# Minibinder substitutions against a Micrococcales acyl carrier protein

Target, acyl carrier protein from Micrococcales: MDDGRLRETVLRVLGEVAPEVDVSDVDPGEDLREQFDLDSMDILNLAIGLFQATGVEIPEKDYRQIVTVDGCVDYLARTAGSS

Starting binder: SAEEKVRERLEVMRPGVEYLRRKLEALRRRPGVSEEERREFLEKLLRKIEGTYKLFLRANPGVEVSLEEFIEIFMEELGVPEEYRERIRELARQ

No binding measurements were used here; every structure and outcome is a prediction.

## Binder helix 2 and target Asp39 to Gln52

The Lys48Glu mutant was compared with the parent, the best design so far, and its predicted binding was worse. In helix 2, binder Lys48 had formed salt bridges with target Asp39 and Asp42 and lain against target Met41. The mutant could not be placed reliably, plausibly because a carboxylate would repel both aspartates.

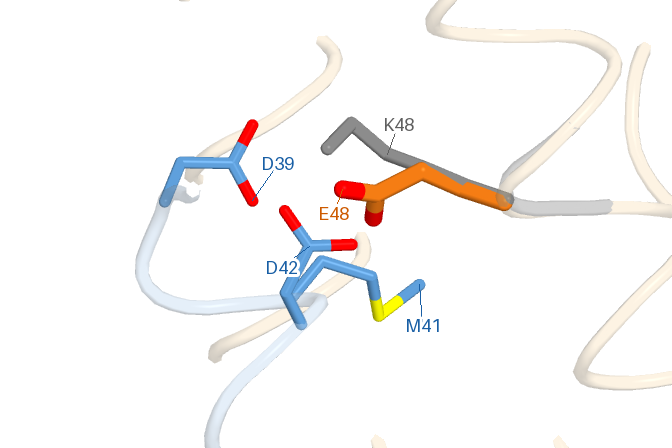
Lys48Glu overlaid on the parent's pose near target Asp39, Met41 and Asp42, with the old side chain gray, the new one orange and target residues blue. These views use one predicted model apiece and draw its polar contacts as dashes; the description keeps to bonds found in a majority of the models.

The Thr52Leu/Leu55Lys mutant was expected to bind less avidly than the parent. Binder Thr52 had hydrogen-bonded to target Asn45, while Leu55 had nestled among target Val17, Asn45, Ile48 and Gln52. No dependable complex emerged. Losing a hydroxyl and charging a largely nonpolar site could each have contributed.

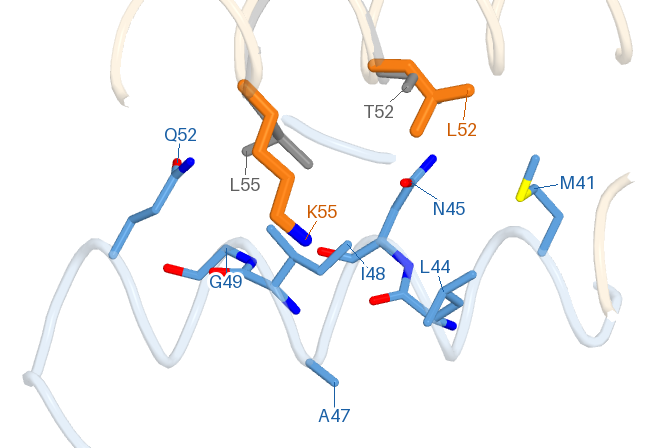
Thr52Leu/Leu55Lys overlaid on the parent's pose near target Asn45, Ile48 and Gln52.

The binder carrying Leu55Tyr underperformed the parent in predicted binding. Its position on the target was uncertain, but a rigid ring may have fitted poorly where leucine met target Val17 and Ile48.

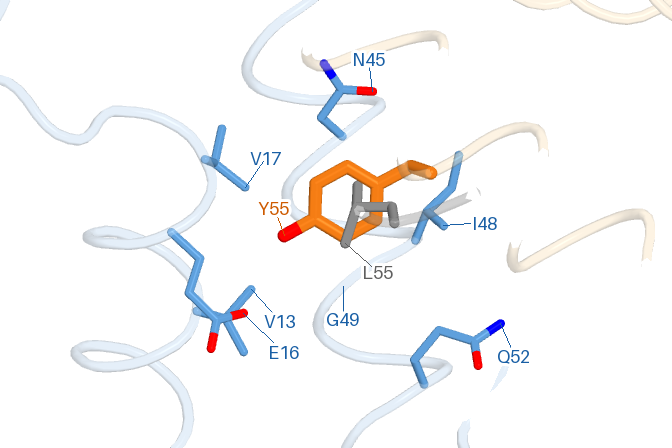
Leu55Tyr with target Val17, Asn45, Ile48 and Gln52.

## The rim and the binder's loops

Incorporating Ala59Thr/Phe74Tyr reduced predicted affinity. Binder Ala59 had grazed target Gln52, and Phe74, in helix 3, had rested on target Met41. Both substitutions added bulk and a hydroxyl, but without a reliable pose neither could be singled out.

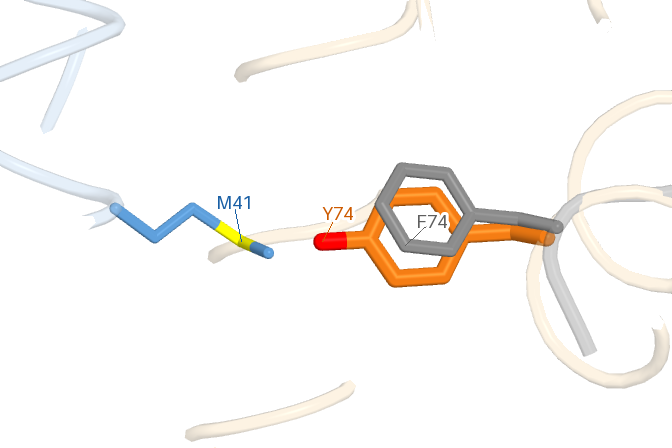
Phe74Tyr with target Met41.

The computed outcome of Val12Phe/Asn60His was a much more stable complex. Neither original residue had touched the target consistently. Binder Phe12, in helix 1, now reached target Ile48, while His60 in its loop still lacked a steady partner. Binder Arg9 gained a hydrogen bond to target Gln52, and Leu55 traded packing against that glutamine for target Gly49. Covering the hydrophobic isoleucine was a plausible cause, although neither substitution was tested alone. This mutant became the parent.

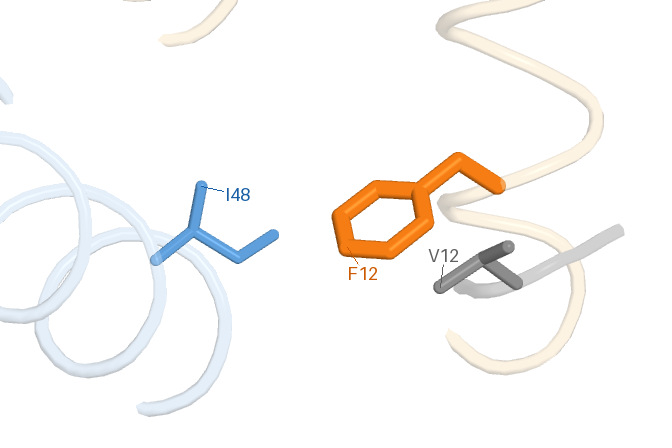
Val12Phe with target Ile48.

Val33Ala was judged far worse than the new parent in predicted binding. Neither side chain at this binder loop position held a target contact, so the effect was presumably indirect. Binder Phe12 and Met13 both lost target Ile48, and Arg9 lost its hydrogen bond. New packing of binder Arg47 against target Glu20 and binder Arg58 against target Gln52 apparently did not compensate.

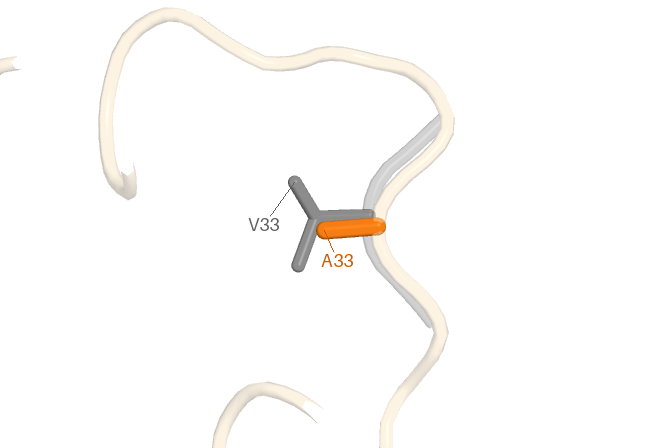
Val33Ala with the parent overlaid on the new pose and no target residue close enough to draw.

## The patches around target Val17 and Met41

The Leu55Lys mutant was expected to bind less avidly than the parent. Leucine had contacted target Val17, Asn45, Ile48 and Gly49, with a backbone hydrogen bond to target Gln52. The binder now adopted a different pose, with lysine bridging to target Glu20 and Asp42. These ion pairs seemed a poor exchange for the original fit.

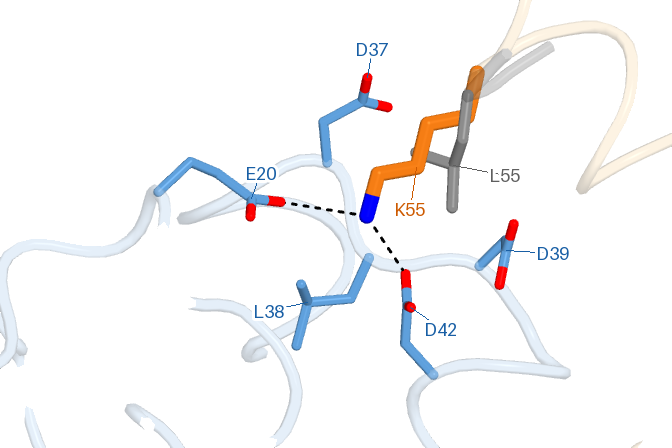
Leu55Lys near target Glu20 and Asp42, with the parent overlaid on the new pose.

The binder carrying Gly51Trp fell far short of the parent in modelled binding. Binder Gly51 had lightly brushed target Glu16, Val17 and Asn45. The mutant found no convincing placement, suggesting that helix 2 approached too closely here to admit an indole.

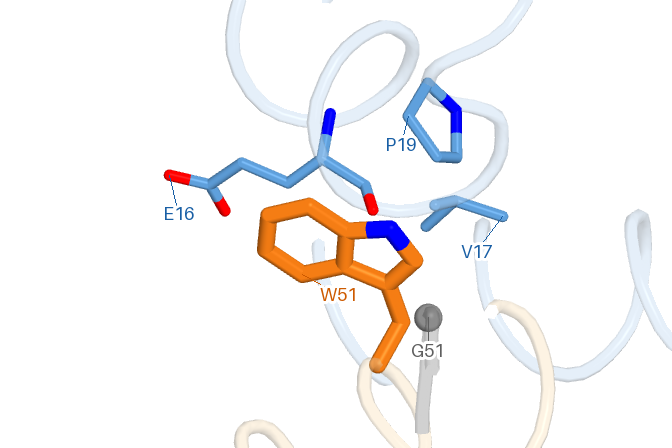
Gly51Trp with target Glu16, Val17 and Pro19.

Incorporating Leu20Phe/Leu55Phe sharply reduced predicted affinity. Binder Leu20, in helix 1, had leaned on target Met41, and Leu55 had filled the site between target Val17 and Ile48. The docking became unreliable. Both replacements were hydrophobic, so size or shape was the likelier problem at one or both positions.

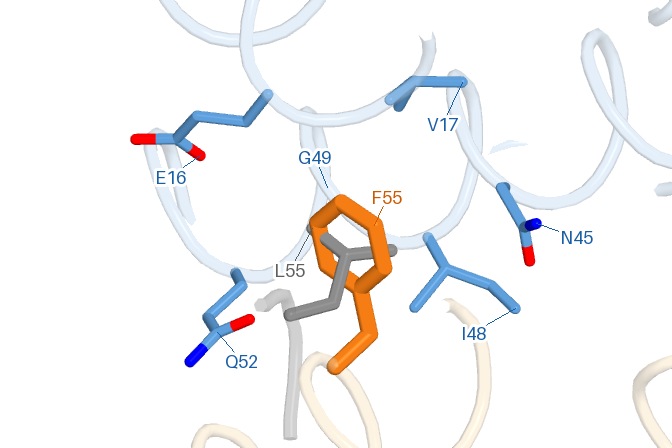
Leu55Phe with target Val17, Asn45, Ile48 and Gln52.

The computed outcome of Leu20Phe/Lys54Tyr was a greatly destabilized complex. Binder Lys54 had only skimmed target Glu16 and Pro19. No pose could be trusted; crowding at target Met41 and loss of a positive charge near the glutamate were both possible causes.

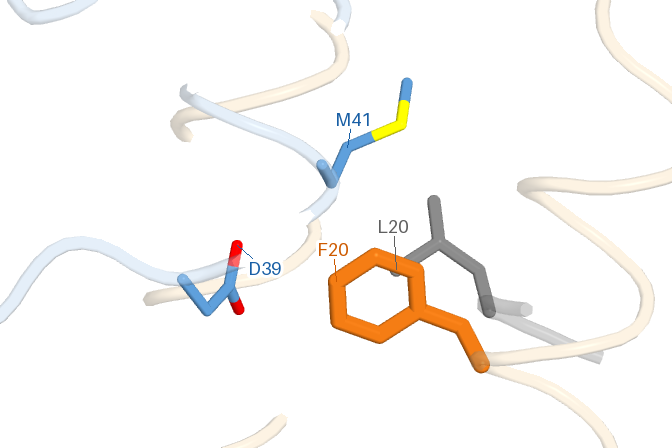
Leu20Phe overlaid on the parent's pose beside target Asp39 and Met41.

Arg58Leu/Phe74Tyr was rated far below the parent in predicted binding. Binder Arg58 had formed a salt bridge with target Glu16, despite the like charge of target Arg12 nearby, while Phe74 now met target Met41 only marginally. The mutant's arrangement was unresolved. Leucine could not keep the bridge, but Phe74Tyr may also have contributed.

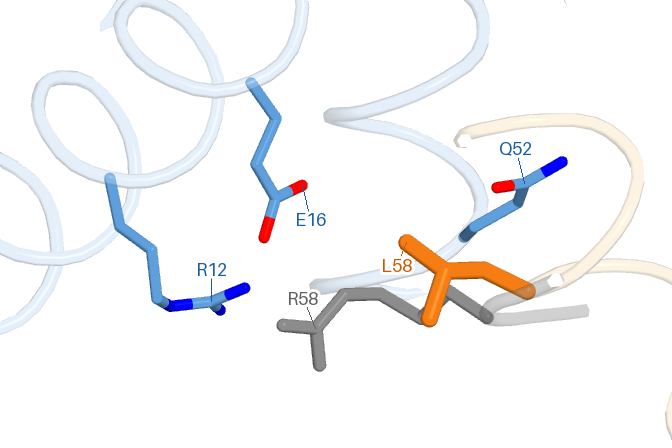
Arg58Leu with target Arg12, Glu16 and Gln52.

## The surface around target Asn45 and Ile48

The Arg9Phe mutant was expected to bind far more avidly than the parent. Binder Arg9, in helix 1, gave up its hydrogen bond to target Gln52, and phenylalanine made no lasting target contact, so local contacts did not explain the gain. The interface may have settled better overall: binder Tyr19 gained a hydrogen bond to target Asp39, binder Lys48 gained a backbone hydrogen bond with target Asn45, and Leu55 returned from target Gly49 to Gln52. This mutant became the parent.

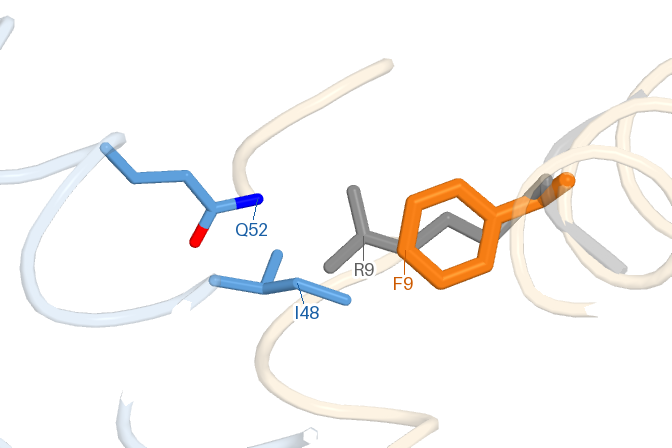
Arg9Phe with target Ile48 and Gln52.

The binder carrying Thr52Gln/Lys54Tyr greatly underperformed that parent in predicted binding. The binder's new glutamine kept the hydrogen bond to target Asn45 and reached target Met41, and Tyr54 pressed against target Glu16. However, binder Arg58 lost its salt bridge, Lys48 its backbone hydrogen bond, and Tyr19 its contact with target Ser40. The larger side chains may have displaced these interactions.

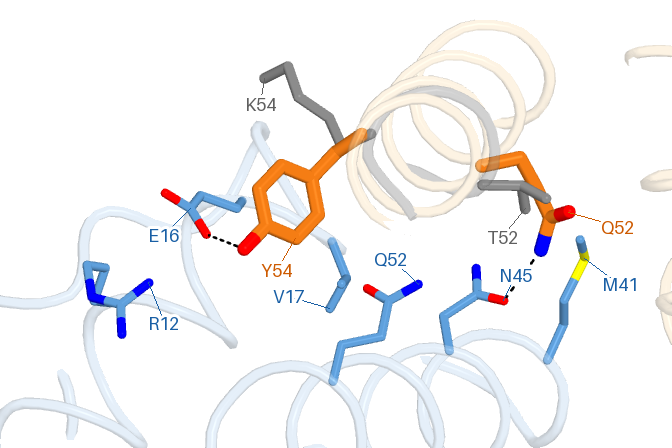
Thr52Gln/Lys54Tyr with target Glu16, Met41 and Asn45.

Incorporating Met13Lys lowered predicted affinity by a wide margin. Binder Met13 had covered target Leu44 and Ile48. Lysine retained Ile48 and hydrogen-bonded to target Asn45, but left Leu44. Binder Phe12 also lost target Ile48, and Tyr19 lost its hydrogen bond and its contact with target Ser40. A charge probably suited this hydrophobic patch poorly.

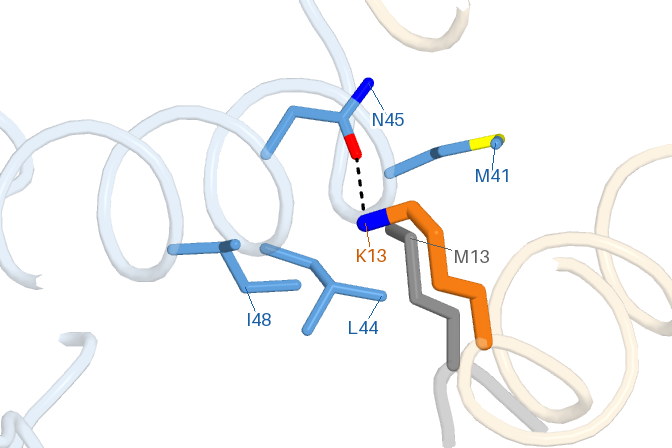
Met13Lys with target Leu44, Asn45 and Ile48.

## The loop and helix at target Asp39 and Met41

The computed outcome of Leu20Gln/Arg47Lys was essentially unchanged stability, and the parent was retained. Binder Gln20 stayed against target Met41 and hydrogen-bonded to target Asp39, while Lys47 lay against target Glu20, which arginine had only grazed. Binder Lys23 gained a salt bridge to target Asp39, but Tyr19 lost its hydrogen bond there and its contact with Met41. Gains and losses apparently balanced.

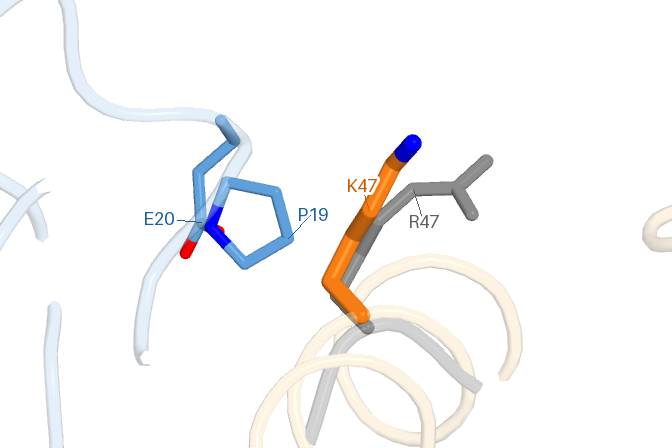
Arg47Lys with target Pro19 and Glu20.

Leu20Met was judged worse than the parent in predicted binding. Both binder side chains rested against target Met41, so the contacts did not explain the difference.

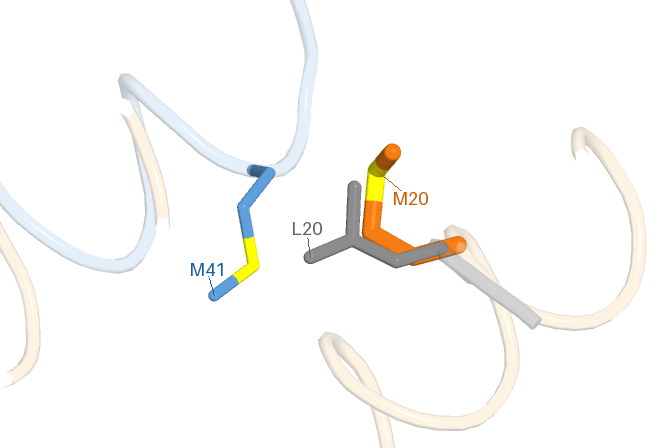
Leu20Met with target Met41.

The Leu20Ile/Lys48Arg mutant was expected to bind much less avidly than the parent. Both new residues still touched target Met41. Binder Arg48 kept the salt bridge to target Asp39, but lacked lysine's bridge to target Asp42 and backbone bond with target Asn45. Binder Tyr19 lost its hydrogen bond and its Met41 contact, while Arg47 gained a bridge to target Glu20. Arginine's broader tip may have fitted poorly, though isoleucine could have shared responsibility.

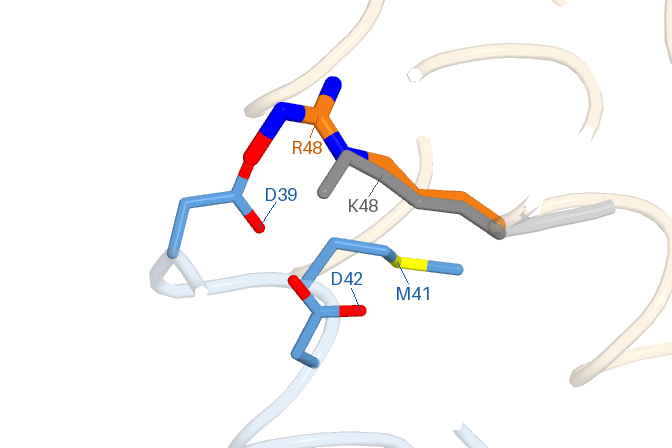
Lys48Arg with target Asp39, Met41 and Asp42.

## The interface as a whole

The best design carried Arg9Phe/Val12Phe/Asn60His. It had a confidently modelled interface and was predicted to bind far better than the starting binder.

Final binder: SAEEKVREFLEFMRPGVEYLRRKLEALRRRPGVSEEERREFLEKLLRKIEGTYKLFLRAHPGVEVSLEEFIEIFMEELGVPEEYRERIRELARQ

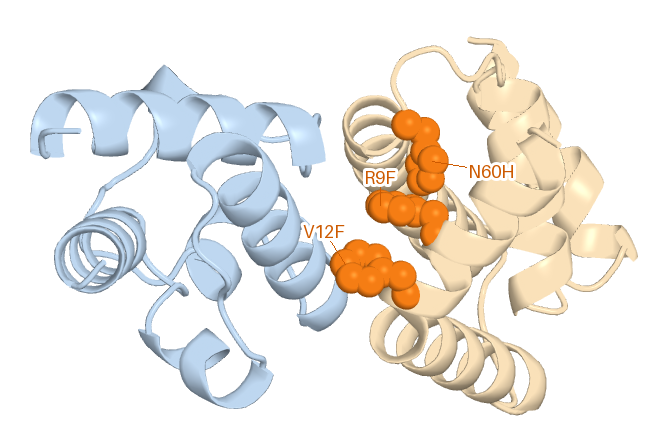
The final complex, with the target pale blue, the binder pale orange and the substituted side chains as orange spheres.

The predictions favored hydrophobic cover for target Leu44 and Ile48, supplied by binder Phe12 and Met13, and leucine at binder position 55 between target Val17 and Ile48. Binder Tyr19 and Leu20 flanked target Met41, although glutamine at 20 was tolerated alongside Arg47Lys. Phenylalanine was preferred to arginine at binder position 9, despite lacking a steady contact.

The target's acidic residues were met by positive charges: binder Lys48 at Asp39 and Asp42, Lys44 at Asp37, and Arg58 at Glu16. Hydroxyls on binder Tyr19 and Thr52 suited target Asp39 and Asn45, respectively.

The predictions disfavored an acid at binder position 48, lysine at 13 or 55, aromatic bulk at 51 or 55, methionine at 20, and trimming Val33. They favored preserving this network as a whole, since new polar contacts often came at the cost of existing ones.